# A nanobody against putative phage tail fiber protein S

The starting design was a 124-residue nanobody, set with its framework and its loops against a putative phage tail fiber protein S from Pseudomonadota, or possibly one domain of it. All structures and outcomes here were predicted by computer, and none was measured.

Target sequence: MPLTVDIKWREQYASSALNRKLAGVLDPGIYWGFAVAPGGGLNVRVFEGADPDYPVSVAVVERDGYSMTVRLDTDETVPILAPGTWHIVLEGSYIVGQDTSAALKAVPSPAPHHVVLAKVVVPEGAAAITTGMISAVGRSEAHPALHVARMVTMVTSLTESLIDARARLTNLERWAQAAGFDPATMY

Starting nanobody: QVQLVESGGGLVQPGGSLRLSCAASGFISSINTMAWFRQAPGKEREGVSWLKTRSGKATYVDSVKDRFTISRHNANNTVYLQMNMLKPEDTAIYYCAALRFLRGGSPYLVEEYWGQGTQVTVSS

Co-folded model of the target and the binder:
């Protein structure tokens, strides 16, 4: 049976097929950039990537079964229309046969498909957004796949348990030696 | 620590031109964005223009687009704001800002450094 390689140069793919290739590989969330700072007045500014080696902001938006990579390659200002608690979000939209779109907006309550960049709490009477009004509460960081995060937690826990177990074994060996037992024969 | 010193403000007639300078010193190698803000009497401070230090890409608020140009002289770490076709509503104190984006910590932290401002007055 000959081997088949399923990747070919110069092959046309339906958008849904390309989307399925990415499903489960790229978790939704912020991969790079999307820093948020005061933009003057009652505005915030969302920035493209900060590092010369990574000059654009990158996120993945998951909505209606589609996984969309969104890039911010120019800083953008987002207005806050009123006092209160706001969330700066990235919203994507893909409808088969129509243009793909993405927008940065301020919303009082994020939807499940939103990528949250920052929380902004605007007091009554505030004349301008300040750095102290902006926080990362709810920011949707793209993490390594969930199972990688779980493995890191598990490794940390096992390491701590191993350190404790070694300490207790050392104490037992000292106790056994004080009682006249040879640690080399106690295995 | 970043120090910013603005200069070049003054009095100018409507339709005139003025060039502001912002000299940056200190630990500036990691500054990601240089910006100009302005504050008119009795108004809130507003953004005017932003310049990416690496790419040289510039953005402007609509009210100054096509009239103002932000630029940078790399050799002396000076940022300029060339203001043409000045209007009375451009009268304000103009502030230079430097933004450093920090990795690590949450949120993505932005350190802001500000100059003391320079007065621009446009009057007939």
């Amino acid at each position: 049976m000959p081997l088949t390689v399923d990747i070919k140069w110069r092959e046309q793919y339906a958008s849904s097929a390309l989307n399925r290739k990415l499903a489960g590989v790229l978790d939704p969330g912020i991969y790079w950039g999307f820093a948020v700072a005061p933009g003057g007045g009652l505005n915030v500014r969302v920035f493209e990537g900060a590092d010369p080696d990574y000059p654009v902001s990158v996120a993945v938006v998951e909505r209606d079964g589609y996984s969309m990579t969104v890039r911010l390659d120019t800083d953008e200002t987002v207005p806050i229309l009123a006092p209160g608690t706001w969330h700066i979000v990235l919203e994507g939209s893909y409808i088969v046969g129509q243009d793909t779109s993405a927008a940065l907006k301020a919303v009082p309550s994020p939807a499940p498909h939103h990528v949250v960049l920052a929380k902004v709490v605007v007091p009554e009477g505030a004349a301008a957004i300040t750095t102290g009004m902006i926080s990362a509460v709810g920011r949707s960081e793209a993490h390594p796949a969930l199972h990688v995060a779980r493995m890191v937690t598990m490794v940390t826990s096992l390491t701590e348990s191993l350190i404790d177990a070694r300490a207790r074994l050392t104490n037992l060996e000292r106790w056994a030696q004080a009682a006249g037992f040879d640690p080399a024969t106690m295995y | 620590q970043v120090q910013l010193v603005e200069s070049g403000g003054g009095l100018v007639q409507p339709g005139g031109s003025l060039r502001l300078s912002c000299a940056a010193s200190g630990f500036i190698s990691s500054i990601n964005t240089m910006a100009w803000f302005r504050q008119a009497p009795g108004k809130e401070r507003e953004g005017v223009s932003w310049l990416k230090t690496r790419s040289g890409k510039a953005t402007y608020v609509d009210s100054v687009k096509d009239r103002f140009t932000i630029s940078r002289h790399n050799a002396n770490n000076t940022v300029y704001l060339q203001m043409n076709m000045l209007k009375p509503e451009d009268t304000a104190i103009y502030y230079c800002a430097a933004l450093r984006f920090l990795r690590g910590g949450s949120p993505y932290l932005v350190e802001e450094y500000w100059g003391q401002g320079t007065q621009v007055t446009v009057s007939s």

Numbering runs sequentially along each chain and follows no antibody scheme. The binder's framework residues Arg45 and Gly47 made backbone hydrogen bonds with target Gly41 and Gly39. CDR2 faced a charged patch formed by the target's Arg45, Glu48 and Asp75, while CDR3 lay across its Ala35, Ala37, Pro38 and Phe47. Each variant was built from the current lead, the best design so far, and compared with it.

## The loops around target Phe47

The first replacement was L99P, in CDR3, where the binder's leucine rested against target Phe47. The L99P form was predicted to grip the target less tightly. The model could not place it reliably, so its contacts are unknown. Proline shortens the side chain and restricts the backbone, and either effect might have unsettled the loop.

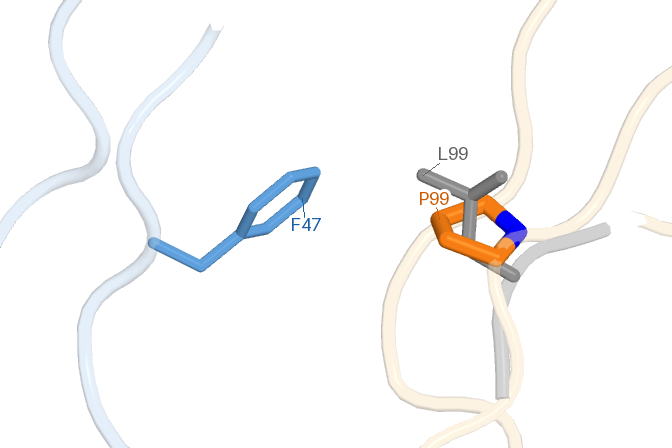
L99P beside target Phe47, with the old side chain in gray, the new one in orange and target residues in blue. Dashes in these pictures mark polar contacts in a single prediction; the description keeps to bonds found in a majority of the models.

Next came K57R with F101Y. Binder Lys57 had formed a salt bridge with target Glu48 and a hydrogen bond to the backbone of Asp73, while binder Phe101 lay on target Ala35, Phe47 and Ala50. Think of this pair as a downgrade to predicted binding. Again, no trustworthy pose emerged. A hydroxyl might sit poorly in that nonpolar patch, or arginine might miss the lysine's geometry, but the effects could not be separated.

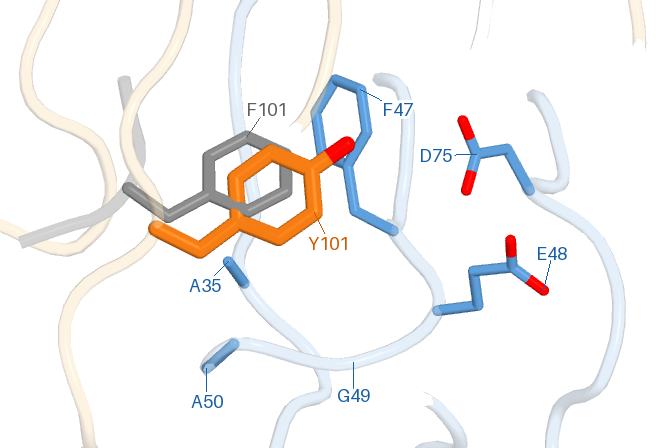
F101Y among target Ala35, Phe47, Glu48 and Ala50.

R103W replaced a CDR3 arginine that only grazed target Trp32 and Asp51. The computed affinity roughly equalled that of the current lead, which stayed in place. The tryptophan merely brushed target Thr153, suggesting that its large ring found little surface to bury.

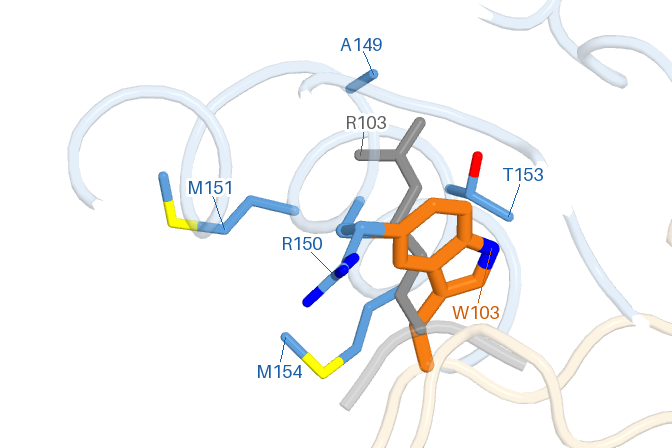
R103W near target Met151, Thr153 and Met154, with the earlier binder overlaid on the new pose.

Another variant paired R103S with S106T, removing the same arginine and a serine that skimmed target Ala136. This form was predicted to hold the target about as tightly, and was not kept. Ser103 had no lasting partner, and Thr106 just reached target Glu141. Both positions seemed peripheral.

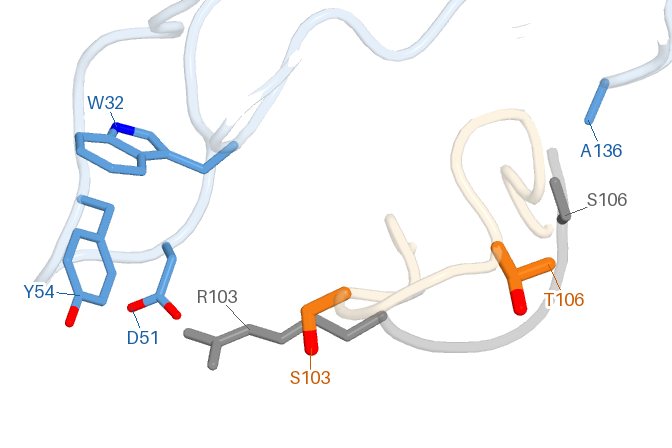
R103S and S106T with target Trp32, Asp51, Tyr54 and Ala136.

Then came K52R with R103F. The binder's Lys52, in CDR2, had leaned on target Glu48 and formed a salt bridge with Asp75, while its Arg103 was still on the fringe. Think of these replacements as a large upgrade to predicted binding, and this variant became the current lead.

Arg52 now bridged both Glu48 and Asp75 and also lay against target Phe47. Binder Thr59 moved its hydrogen bond from target Arg45 to Asp75, and Phe103 settled on target Trp32. Arginine's broad, flat guanidinium group can span neighboring carboxylates and rest against a ring, which offered a plausible explanation, although the phenylalanine may have contributed too.

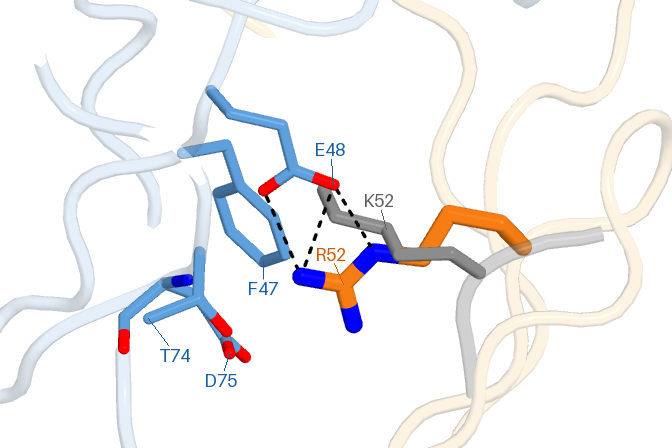
K52R with target Phe47, Glu48, Thr74 and Asp75.

## CDR3 and the neighboring acidic patch

E112M changed a binder glutamate that touched target Pro38 and Thr131 and hydrogen-bonded to the latter. The predicted affinity exceeded that of the current lead, so Met112 was carried forward. Methionine kept both neighbors without the hydrogen bond, while binder Phe103 lost its hold on target Trp32. A nonpolar chain probably suited the proline ring and threonine methyl better than a charge, which is costly to strip of water.

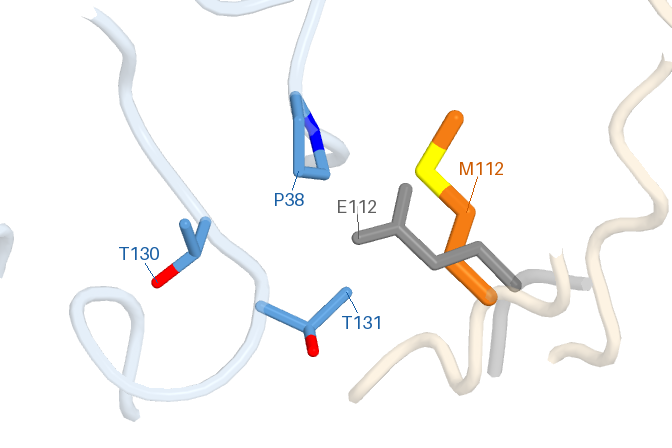
E112M beside target Pro38, Thr130 and Thr131.

L99A trimmed the binder leucine that sat on target Phe47. The L99A form was expected to grip less tightly. Alanine made no consistent contact, the pose shifted, and binder Met112 came away from target Thr131. Leucine's reach apparently helped to seat the loop.

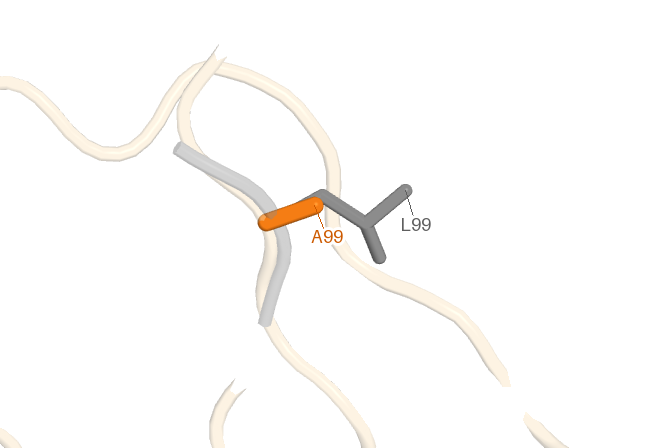
L99A, with the earlier binder overlaid on the new pose and no target residue near enough to draw.

The next variant combined R52K with Y108F. Binder Arg52 had engaged target Phe47, Glu48 and Asp75, and binder Tyr108 had rested on target Arg139. Think of the combination as a large downgrade to modelled binding. Phe108 spread over target Ile134, Ser135, Ala136 and Arg139, but Lys52 kept a salt bridge only to Asp75. Binder Trp50 left target Phe47, and binder Thr59 swung back to target Arg45. The weakened CDR2 network was a likely cause, though a cost from Y108F could not be excluded.

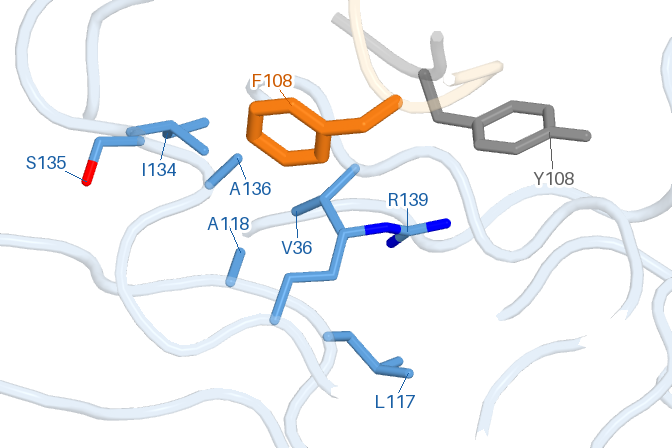
Y108F near target Ile134, Ser135, Ala136 and Arg139, with the earlier binder overlaid on the new pose.

K57N replaced the binder lysine that, in this lead, hydrogen-bonded to target Thr74 and the backbone of Asp73. Its computed affinity trailed that of the current lead. Asparagine found no stable partner, presumably because it was too short and lacked the charge to suit this acidic region.

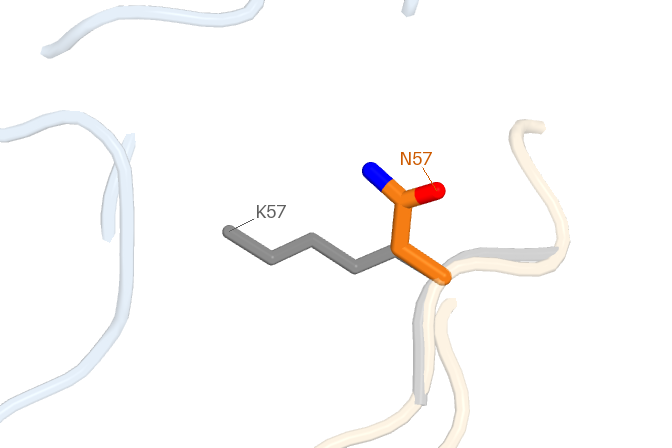
K57N, with the earlier binder overlaid on the new pose and no target residue within drawing range.

Y108G removed the binder side chain that lay on target Arg139. This form was predicted to grip the target more tightly, and it became the current lead. Gly108 made a backbone-to-backbone hydrogen bond with target Val36, and binder Pro107 gained a backbone hydrogen bond to Arg139. Losing the ring, and gaining glycine's flexibility, probably let the main chain approach the target's strand. Here a smaller residue seemed to allow a closer fit.

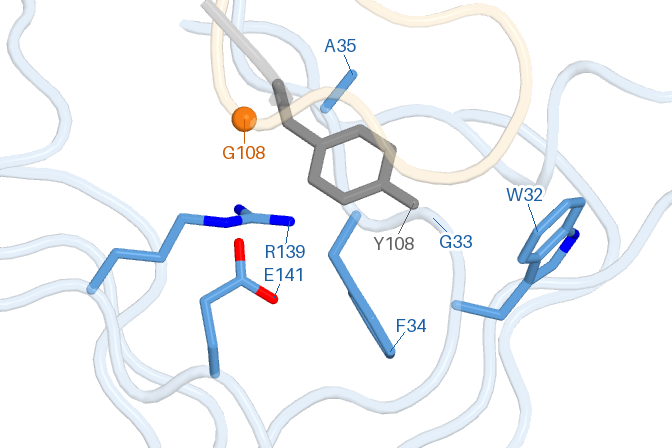
Y108G with target Gly33, Phe34, Ala35 and Arg139.

F101M and G105F were then tried together. Binder Phe101 had covered target Ala35, Phe47 and Ala50, and binder Gly105 had lightly touched target Gly33. Think of them as a step down in predicted binding. Met101 kept Ala35 and Phe47 but lost Ala50, and Phe105 only brushed target Val152. New contacts elsewhere, including a salt bridge from binder Arg54 to target Asp51, did not compensate. Poorer coverage at 101 or bulk at 105 could have been responsible.

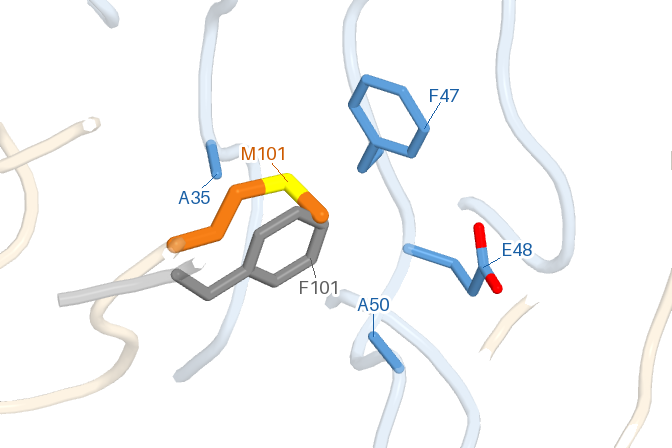
F101M with target Ala35, Phe47, Glu48 and Ala50.

## The CDR2 face and its CDR3 neighbors

K57N came up again, now in the Gly108 lead, where the lysine had a salt bridge to target Glu48 as well as its bonds to Asp73 and Thr74. The predicted affinity fell below that of the current lead. Asparagine held none of these partners, and binder Pro107 lost its bond to target Arg139. Seeing this in two backgrounds strengthened the case for a long, positive side chain.

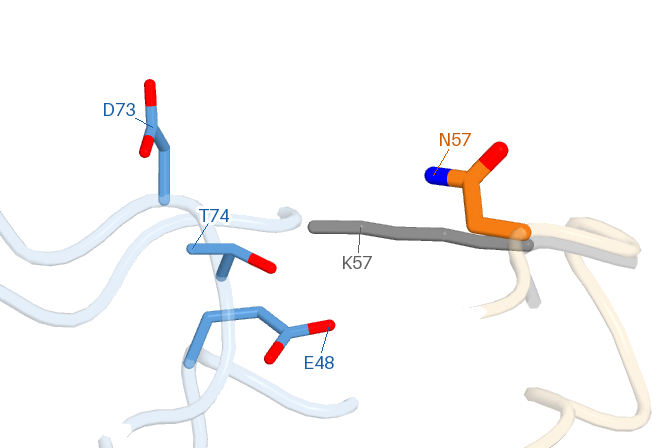
K57N with target Glu48, Asp73 and Thr74.

W50Q replaced the binder tryptophan that lay across target Arg45 and Phe47. The W50Q form was predicted to grip far less tightly, and the model could not settle on a pose. An indole ring offers a broad face to both an arginine and an aromatic neighbor, and a small, polar glutamine probably could not stand in for it.

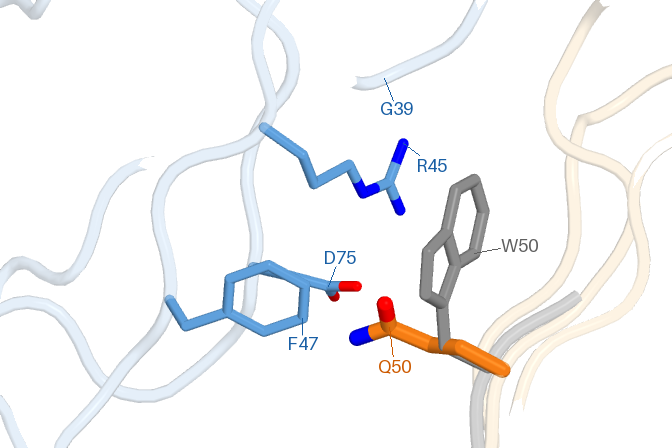
W50Q near target Gly39, Arg45, Phe47 and Asp75, with the variant overlaid on the earlier design's pose.

L99F enlarged the binder's contact residue for target Phe47. Think of L99F as a downgrade to expected binding. The new ring sat on target Ala37 instead, binder Phe101 lost target Ala50, and the backbone bonds from binder Pro107 and Gly108 disappeared. Together with the proline and alanine results, this suggested that the position needed leucine's size and shape, and that hydrophobicity alone was not enough.

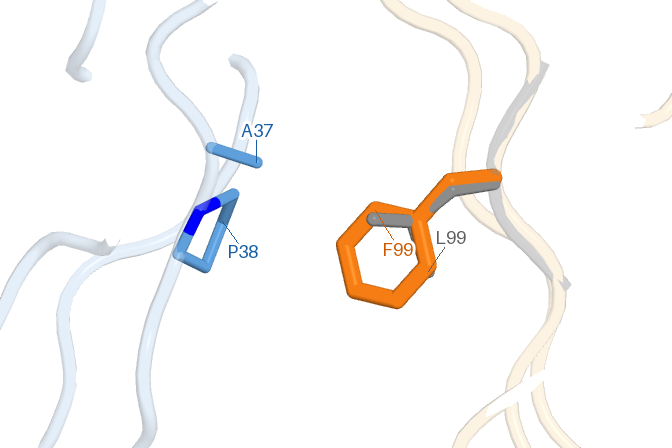
L99F by target Ala37 and Pro38, with the earlier binder overlaid on the new pose.

R52S and V110T altered the binder arginine spanning target Glu48 and Asp75 and the valine resting on target Ala37. The computed affinity lagged far behind that of the current lead. Ser52 hydrogen-bonded to Glu48 but offered no salt bridge, binder Lys57 lost its own bridge, and binder Thr59 left Asp75. Thr110 only skimmed the strand around Ala37. Lost charge pairing and added polarity at a nonpolar contact may both have mattered.

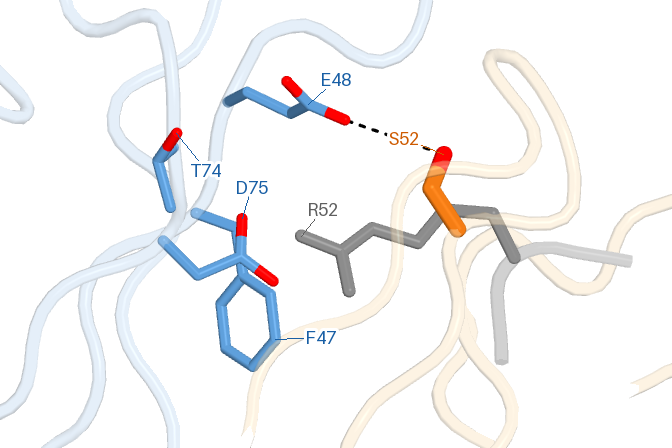
R52S with target Phe47, Glu48, Thr74 and Asp75.

R52K returned alongside R54E, changing that same arginine and the binder's Arg54, which leaned on target Pro52. This form was predicted to hold the target less tightly. Glu54 still touched Pro52, though it brought negative charge to an acidic neighborhood. Lys52 again bridged only Asp75, while binder Trp50 lost Phe47 and Thr59 reverted to target Arg45. That recurring rearrangement pointed to Arg52 as the organizer of this patch, although it was never changed alone.

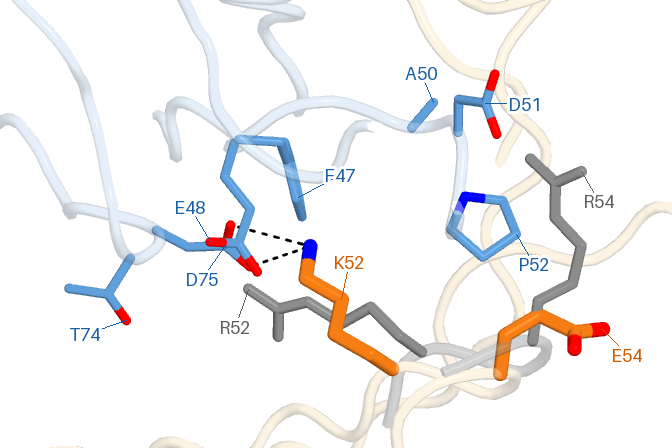
R52K and R54E with target Phe47, Glu48, Asp51, Pro52 and Asp75.

## The tip of CDR3

G105S added a small side chain where the binder's glycine had grazed target Gly33. Think of G105S as neutral for predicted binding, leaving the current lead unchanged. Serine made no persistent contact. Elsewhere, binder Phe103 and Pro107 picked up target Met154 and Glu141 while binder Lys57 lost its salt bridge, changes that may have cancelled out.

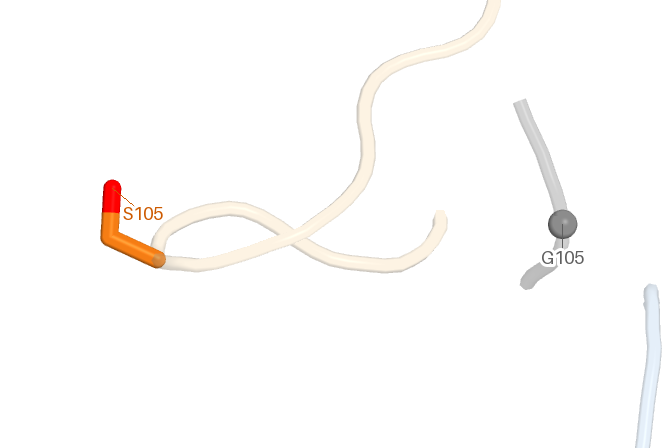
G105S, with the earlier binder overlaid on the new pose and no target residue close enough to show.

G105T put a branched residue in place of the same glycine near target Gly33. Its predicted affinity trailed that of the current lead. Threonine also had no regular partner, so the contacts did not explain the loss. Perhaps the loop tolerated serine but was strained by anything bulkier.

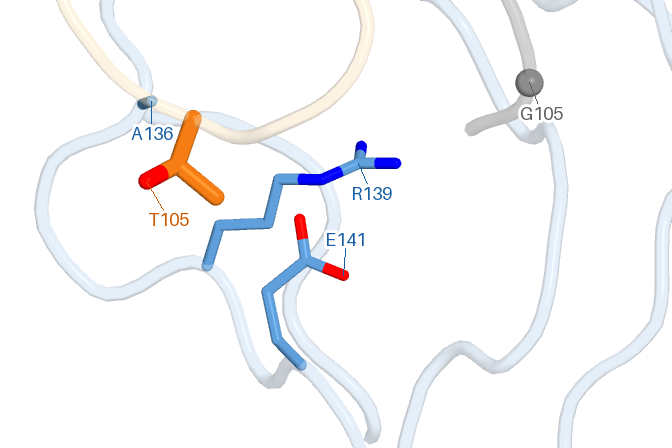
G105T near target Ala136, Arg139 and Glu141, with the earlier binder overlaid on the new pose.

## The whole interface

The best design overall carried K52R, R103F, E112M and Y108G. It was predicted to bind far better than the starting nanobody, with a confidently modelled interface.

Final nanobody: QVQLVESGGGLVQPGGSLRLSCAASGFISSINTMAWFRQAPGKEREGVSWLRTRSGKATYVDSVKDRFTISRHNANNTVYLQMNMLKPEDTAIYYCAALRFLFGGSPGLVEMYWGQGTQVTVSS

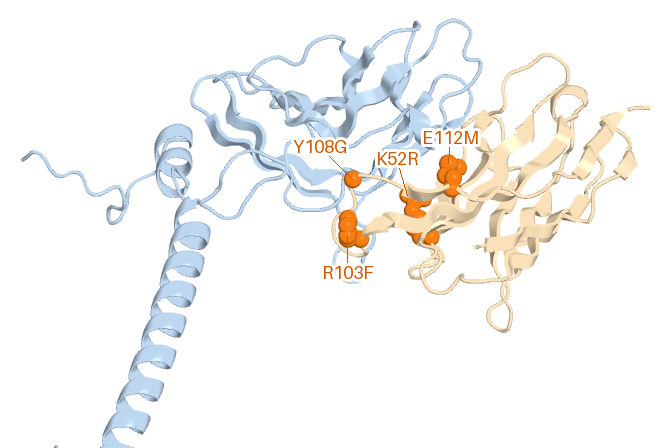
The final complex, with the target in pale blue, the binder in pale orange and the side chains that differ from the start as orange spheres.

What did this target want from a binder? At its acidic patch of Glu48, Asp73 and Asp75, the predictions favored long, positive side chains: Arg52 and Lys57, supported by Thr59. Around target Phe47, they favored the binder's broad Trp50, closely fitted Leu99 and probably aromatic Phe101. Along target Ala37 and Pro38, they favored nonpolar Met112 and, less certainly, Val110.

Backbone contacts mattered in the models too. The framework's bonds to target Gly39 and Gly41 remained, though never tested, and binder Gly108 paired with target Val36, with Leu109 lying on target Ile134, Ser135 and Ala136. Binder positions 103 and 106 appeared tolerant, and Phe103 had no firm contact in the final model.

The predictions argued against shortening or neutralizing the positive CDR2 residues, giving up the ring at 50, resizing Leu99, restoring glutamate at 112 or tyrosine at 108, and putting anything larger than serine at 105.